The target is a bacterial DUF3630 family protein.

Target sequence: MISLDFLHGKITYDEFSSLQNLSAEHQLQNLKEDMLQVEYPSGFLLDVGWYPSFDIEGCFQVKIIKDFDWDSPTLSLTSKSIESICSLLDLAQNKINEELKKQNNR

Starting binder sequence: DEPDDLRALTRRVRGLKRRVQRASHGGKPWDPEFDREARALKREIRAKRREVADDPNLEVQLNIDDIEASYERLEAAMEAHIAKLRAA

Here is the predicted structure of the unmutated complex.
Amino acid sequence: MISLDFLHGKITYDEFSSLQNLSAEHQLQNLKEDMLQVEYPSGFLLDVGWYPSFDIEGCFQVKIIKDFDWDSPTLSLTSKSIESICSLLDLAQNKINEELKKQNNR
Amino acid sequence: DEPDDLRALTRRVRGLKRRVQRASHGGKPWDPEFDREARALKREIRAKRREVADDPNLEVQLNIDDIEASYERLEAAMEAHIAKLRAA
Repeated sequence: MISLDFLHGKITYDEFSSLQNLSAEHQLQNLKEDMLQVEYPSGFLLDVGWYPSFDIEGCFQVKIIKDFDWDSPTLSLTSKSIESICSLLDLAQNKINEELKKQNNR
Repeated sequence: DEPDDLRALTRRVRGLKRRVQRASHGGKPWDPEFDREARALKREIRAKRREVADDPNLEVQLNIDDIEASYERLEAAMEAHIAKLRAA
């Protein structure tokens, strides 16, 4: 199990935390688009998936989506490893927090 | 052809779910096209399942299974939108 306790948003979908600390080739059947979705205030959504689904040549993508505008992600990052993707999740959450602070600051 | 068909079906299911979620987030009334599109997708998914039922390619089986699971998530998103509208 991968700990998501550092995420402060509302987890609305999670097939990511059950991944094993194994290489992609050993769990490829579990690597697909739309594995983790976390909702934050002001319409921010943090999404993680493996693209293309079930494809060894794919990678994890971490996206920040504002107001469900999937055509123009606020942030899009990639990684092939589970270890680095957790770091990217933390970075993405910090970016959301920065965006929220900007909306409150005048 | 088979990978193209599966890819197109995946995109349509996820795309409709995203449109439903966007409408729900925006407080929009229920769009009857959601029902028509979902029914059409369900028929196409059932037909594709029958077409690939005996396909030995693991990637094909994984993709059709994921499409069906994604359809369940679409249904959940539609139900959530309706529930939110009834509570308003």

All structures and effects on binding described here are computed rather than measured, and may be mistaken.

The first mutant combines R18L and Q21L in helix 1 of the binder and gives a large predicted loss. In the parent, R18 forms a salt bridge with target D34 and lies against target W70, while Q21 touches target F68. The mutant cannot be placed reliably on the target. Leucine cannot replace the charge pair, a plausible cause, although the two substitutions are not separated.

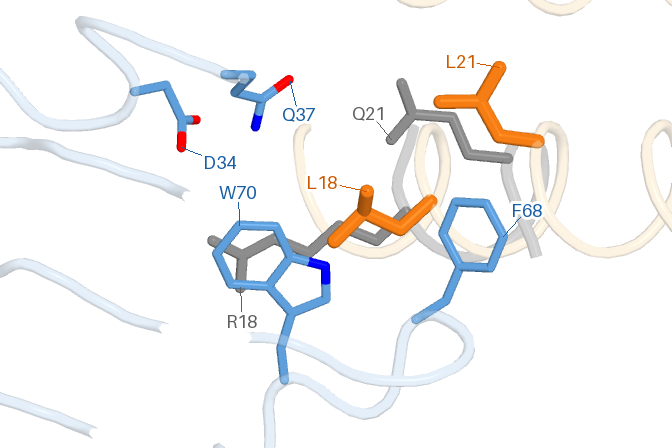
R18L and Q21L near target D34, F68 and W70, with old side chains in gray, new ones in orange and target residues in blue. Only one of the repeated predictions is pictured each time, with dashes for its possible hydrogen bonds; some don't hold up in repeat predictions, and the text doesn't count them.

R14E with D66L is strongly disfavored by the calculation. Binder R14 pairs with target E33 and D34, and binder D66, in helix 3, pairs with target K32 beside F54. No dependable bound arrangement emerges, presumably because one substitution sets an acid against two acids while the other removes the lysine's partner.

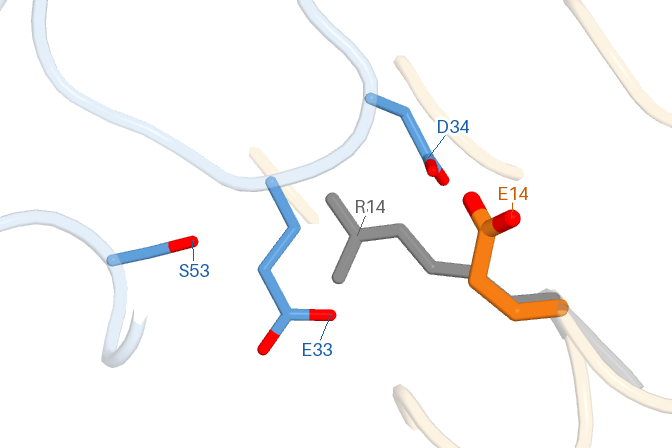
R14E overlaid on the parent's pose, with target E33, D34 and S53.

H25K, in helix 1, is predicted to be damaging. The histidine hydrogen-bonds to target D67 and rests against both D67 and F68, whereas lysine keeps only the F68 contact. A flexible positive side chain apparently cannot stand in for a well-placed polar ring, even beside an aspartate.

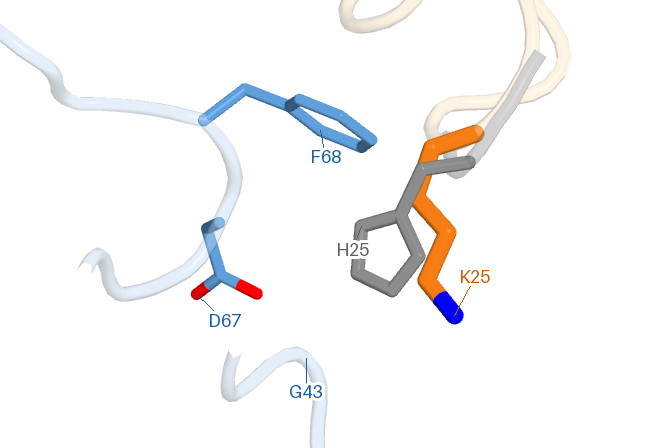
H25K with target G43, D67 and F68.

R14K yields a predicted gain, and this mutant becomes the parent. Lysine still touches target E33 and pairs with D34, but lacks arginine's salt bridge to E33. The contacts alone do not explain the improvement.

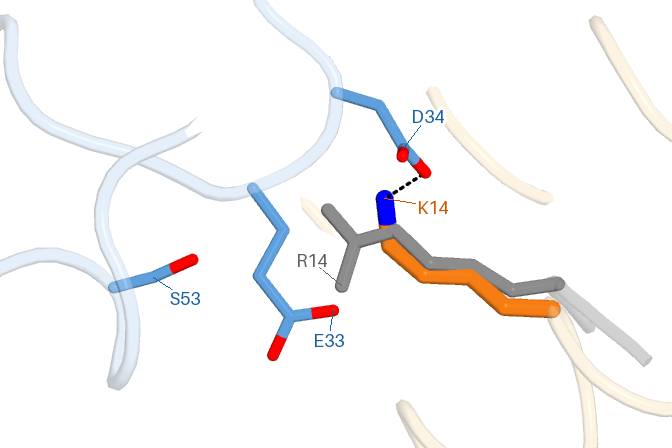
R14K with target E33, D34 and S53.

The calculation disfavors Q21Y. Tyrosine meets target F68 as glutamine does, but binder H25 loses its hold on target D67, and binder R22 loses a contact with target D69. The bulkier ring may hold the neighboring stretch of helix away from this target loop.

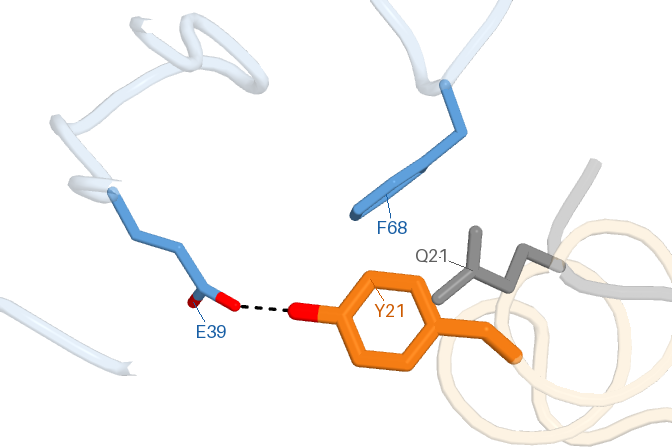
Q21Y with target E39 and F68.

Pairing K14L with D66N brings a large predicted loss. Binder L14 touches target E33 but cannot bridge to D34, and binder N66 stays against target F54 while exchanging the salt bridge to K32 for a hydrogen bond. Binder K17 picks up a bridge to target D34, which seemingly cannot offset the two neutralized charges.

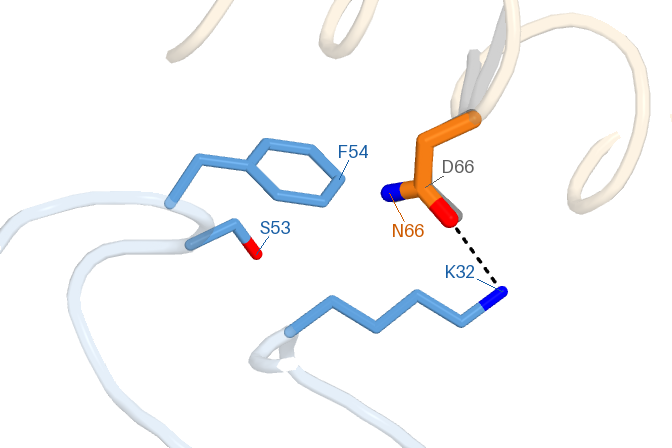
D66N with target K32, S53 and F54.

R18I together with L62G is predicted to be severely damaging, and the mutant has no well-defined position on the target. Isoleucine removes a charge facing target D34. Glycine removes the side chain that covers target Q29 and F54, and may also loosen helix 3. Either substitution could be responsible.

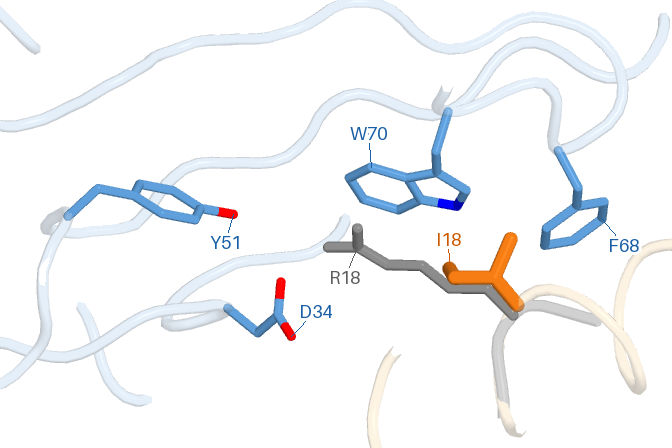
R18I overlaid on the parent's pose, with target D34, Y51, F68 and W70.

L62Y is predicted to be tolerated, with essentially no change, so the parent keeps leucine. Tyrosine covers the same target residues, Q29 and F54. The site appears to have room for a ring without rewarding it.

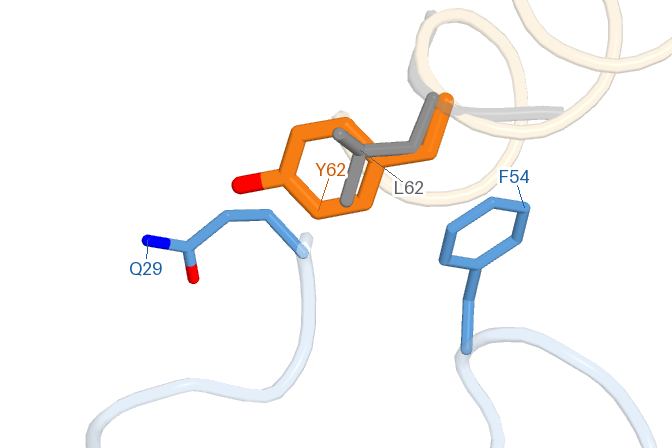
L62Y with target Q29 and F54.

R18F on its own produces a large predicted loss. Phenylalanine preserves the contact with target W70 but gives up the salt bridge to D34. Elsewhere, binder K14 gains a bridge to target E33 and binder R22 leaves target D69. Packing against the tryptophan thus seems insufficient: arginine offers both a flat surface for the ring and a charge for the aspartate.

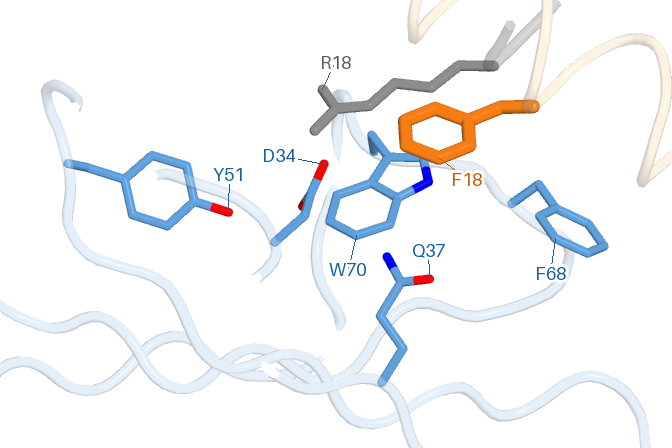
R18F with target D34, Y51, F68 and W70.

The double substitution D5R and K17R, both in helix 1, is favored by the calculation and is carried forward. Position 5 has no persistent target contact before or after, whereas R17 forms a salt bridge to target D34 that the parent's lysine lacks. Binder R7 also settles against target P52 and hydrogen-bonds to the S53 backbone, and binder K14 bridges to target E33, although binder R22 leaves target D69. The R17 bridge is the most direct explanation, but neither substitution is tested alone.

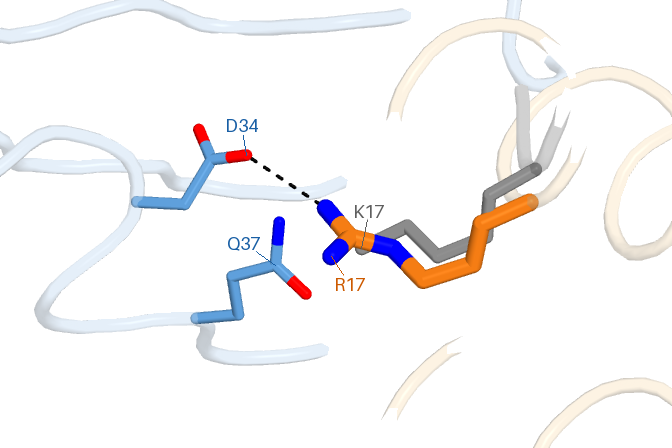
K17R with target D34 and Q37.

For R7I with R73E, the prediction is a large loss. Isoleucine retains the contact with target P52 but cannot hydrogen-bond to the S53 backbone. In helix 3, R73 lies on target Y13 and hydrogen-bonds to Q37 and the D34 backbone; glutamate sustains none of this and may be repelled by the nearby acids. Binder K14 also loses its bridge to target E33, while binder R22 gains one to target D69.

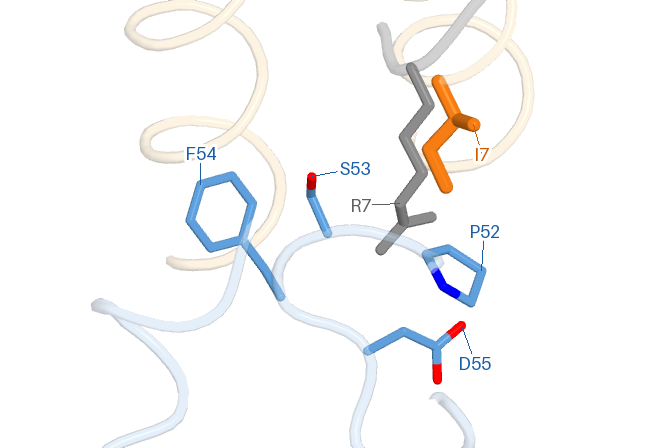
R7I with target P52, S53, F54 and D55.

Combining R18F with R73H is heavily disfavored by the calculation. The new rings keep the contacts with target W70 and Y13, respectively, but the polar links from these positions to target D34 and Q37 disappear, and binder H25 parts from target D67. Since R18F alone is very costly in an earlier parent, the share due to R73H is uncertain.

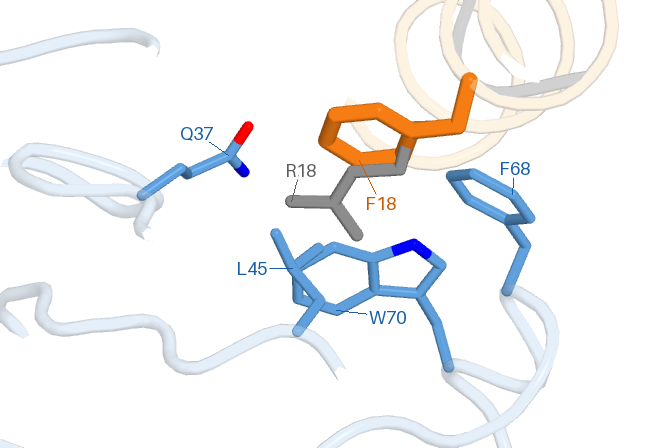
R18F with target Q37, L45, F68 and W70, the parent overlaid on the mutant's pose.

H25Y is predicted to be about neutral and is not retained. Tyrosine keeps the hydrogen bond to target D67 and the packing on D67 and F68, and also reaches G43. Taken with H25K, this suggests that the position suits a ring able to hydrogen-bond.

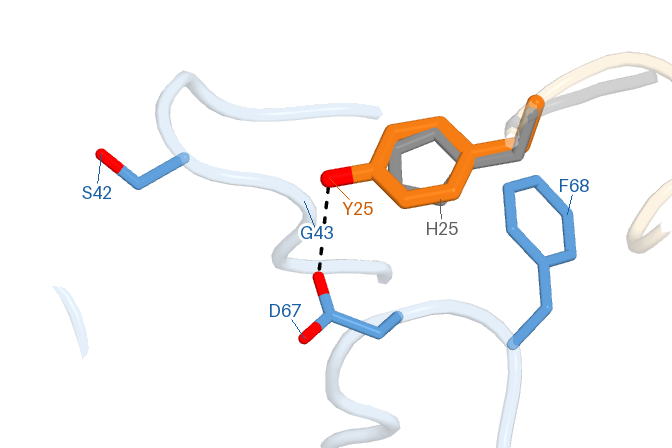
H25Y with target G43, D67 and F68.

K14R, which restores the starting residue, is predicted to be advantageous and joins the parent. Arginine keeps the salt bridges to target E33 and D34 and packs against both, where lysine now packs only against D34. Binder R73 also gains a bridge to target D34. Because the opposite exchange is favored earlier, the preference probably depends on the surroundings, which now include binder R5 and R17.

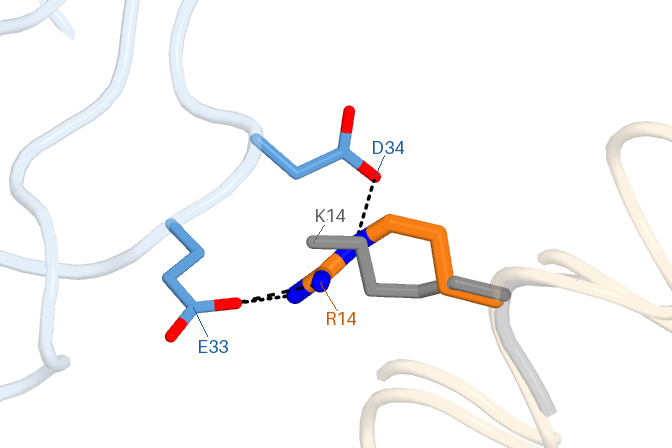
K14R with target E33 and D34.

R18A results in a predicted loss. Alanine only grazes target F68 and W70 and offers no charge to D34. Binder R14 also stops packing on target E33, and binder H25 disengages from target D67. The penalty is milder than that of R18F, perhaps because a small residue is easier to accommodate, though the parents differ.

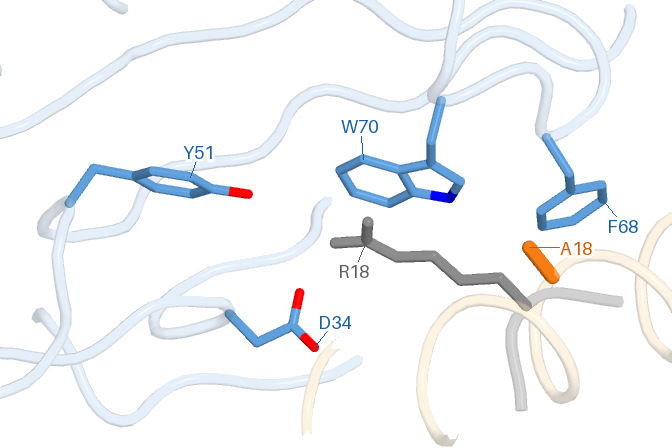
R18A with target D34, Y51, F68 and W70.

The calculation strongly disfavors R7L with L62R. Binder L7 loses the hydrogen bond to the target S53 backbone and merely brushes E33, P52 and S53. Binder R62 still covers target Q29 and F54. The visible loss is at position 7, but a cost from the new charge at 62 cannot be excluded.

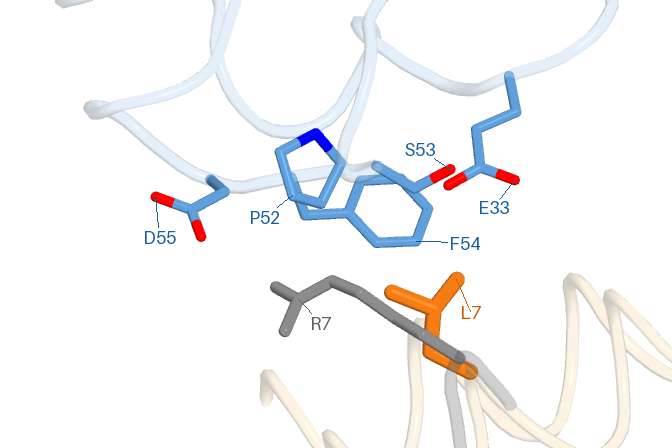
R7L with target E33, P52 and S53.

N63L, in helix 3, is predicted to be damaging. Both side chains rest on target F54, but binder R73 loses its salt bridge to target D34. Leucine may shift the helix slightly, and its greater hydrophobicity brings no evident benefit.

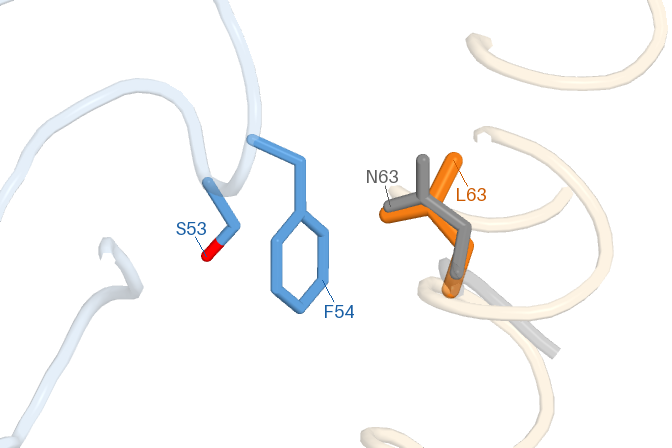
N63L with target S53 and F54.

The best design overall carries D5R and K17R, with position 14 returned to arginine, and shows a large predicted gain over the start, with a confidently modelled interface.

Final binder sequence: DEPDRLRALTRRVRGLRRRVQRASHGGKPWDPEFDREARALKREIRAKRREVADDPNLEVQLNIDDIEASYERLEAAMEAHIAKLRAA

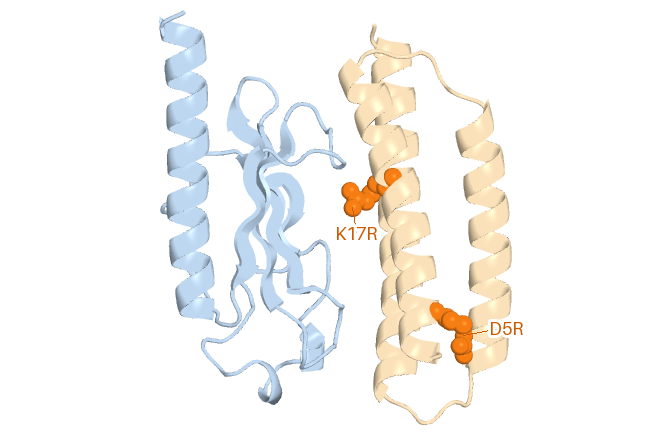
The final complex, with the target in pale blue, the binder in pale orange and the D5R and K17R side chains as orange spheres.

The predictions favor a binder that surrounds the target's acidic loop residues, E33 and D34, with arginines. Binder R14, R17, R18 and R73 converge on D34, while binder R11 and R14 pair with E33. Position 14 can take lysine in some settings, but every replacement tried at 18 is disfavored, probably because arginine serves target D34 and W70 at once. Binder R7 and R73 likewise combine packing with hydrogen bonds to the target backbone.

Around this center, the calculation prefers glutamine at binder position 21 and histidine or tyrosine at 25, facing target F68 and D67. Over target F54 it favors leucine or tyrosine at binder position 62, asparagine at 63, and an aspartate at 66 that also pairs with target K32. It argues against placing acids near the acidic loop, adding bulk at 21, and trading charged or hydrogen-bonding side chains for purely hydrophobic ones, even beside the target's aromatic rings.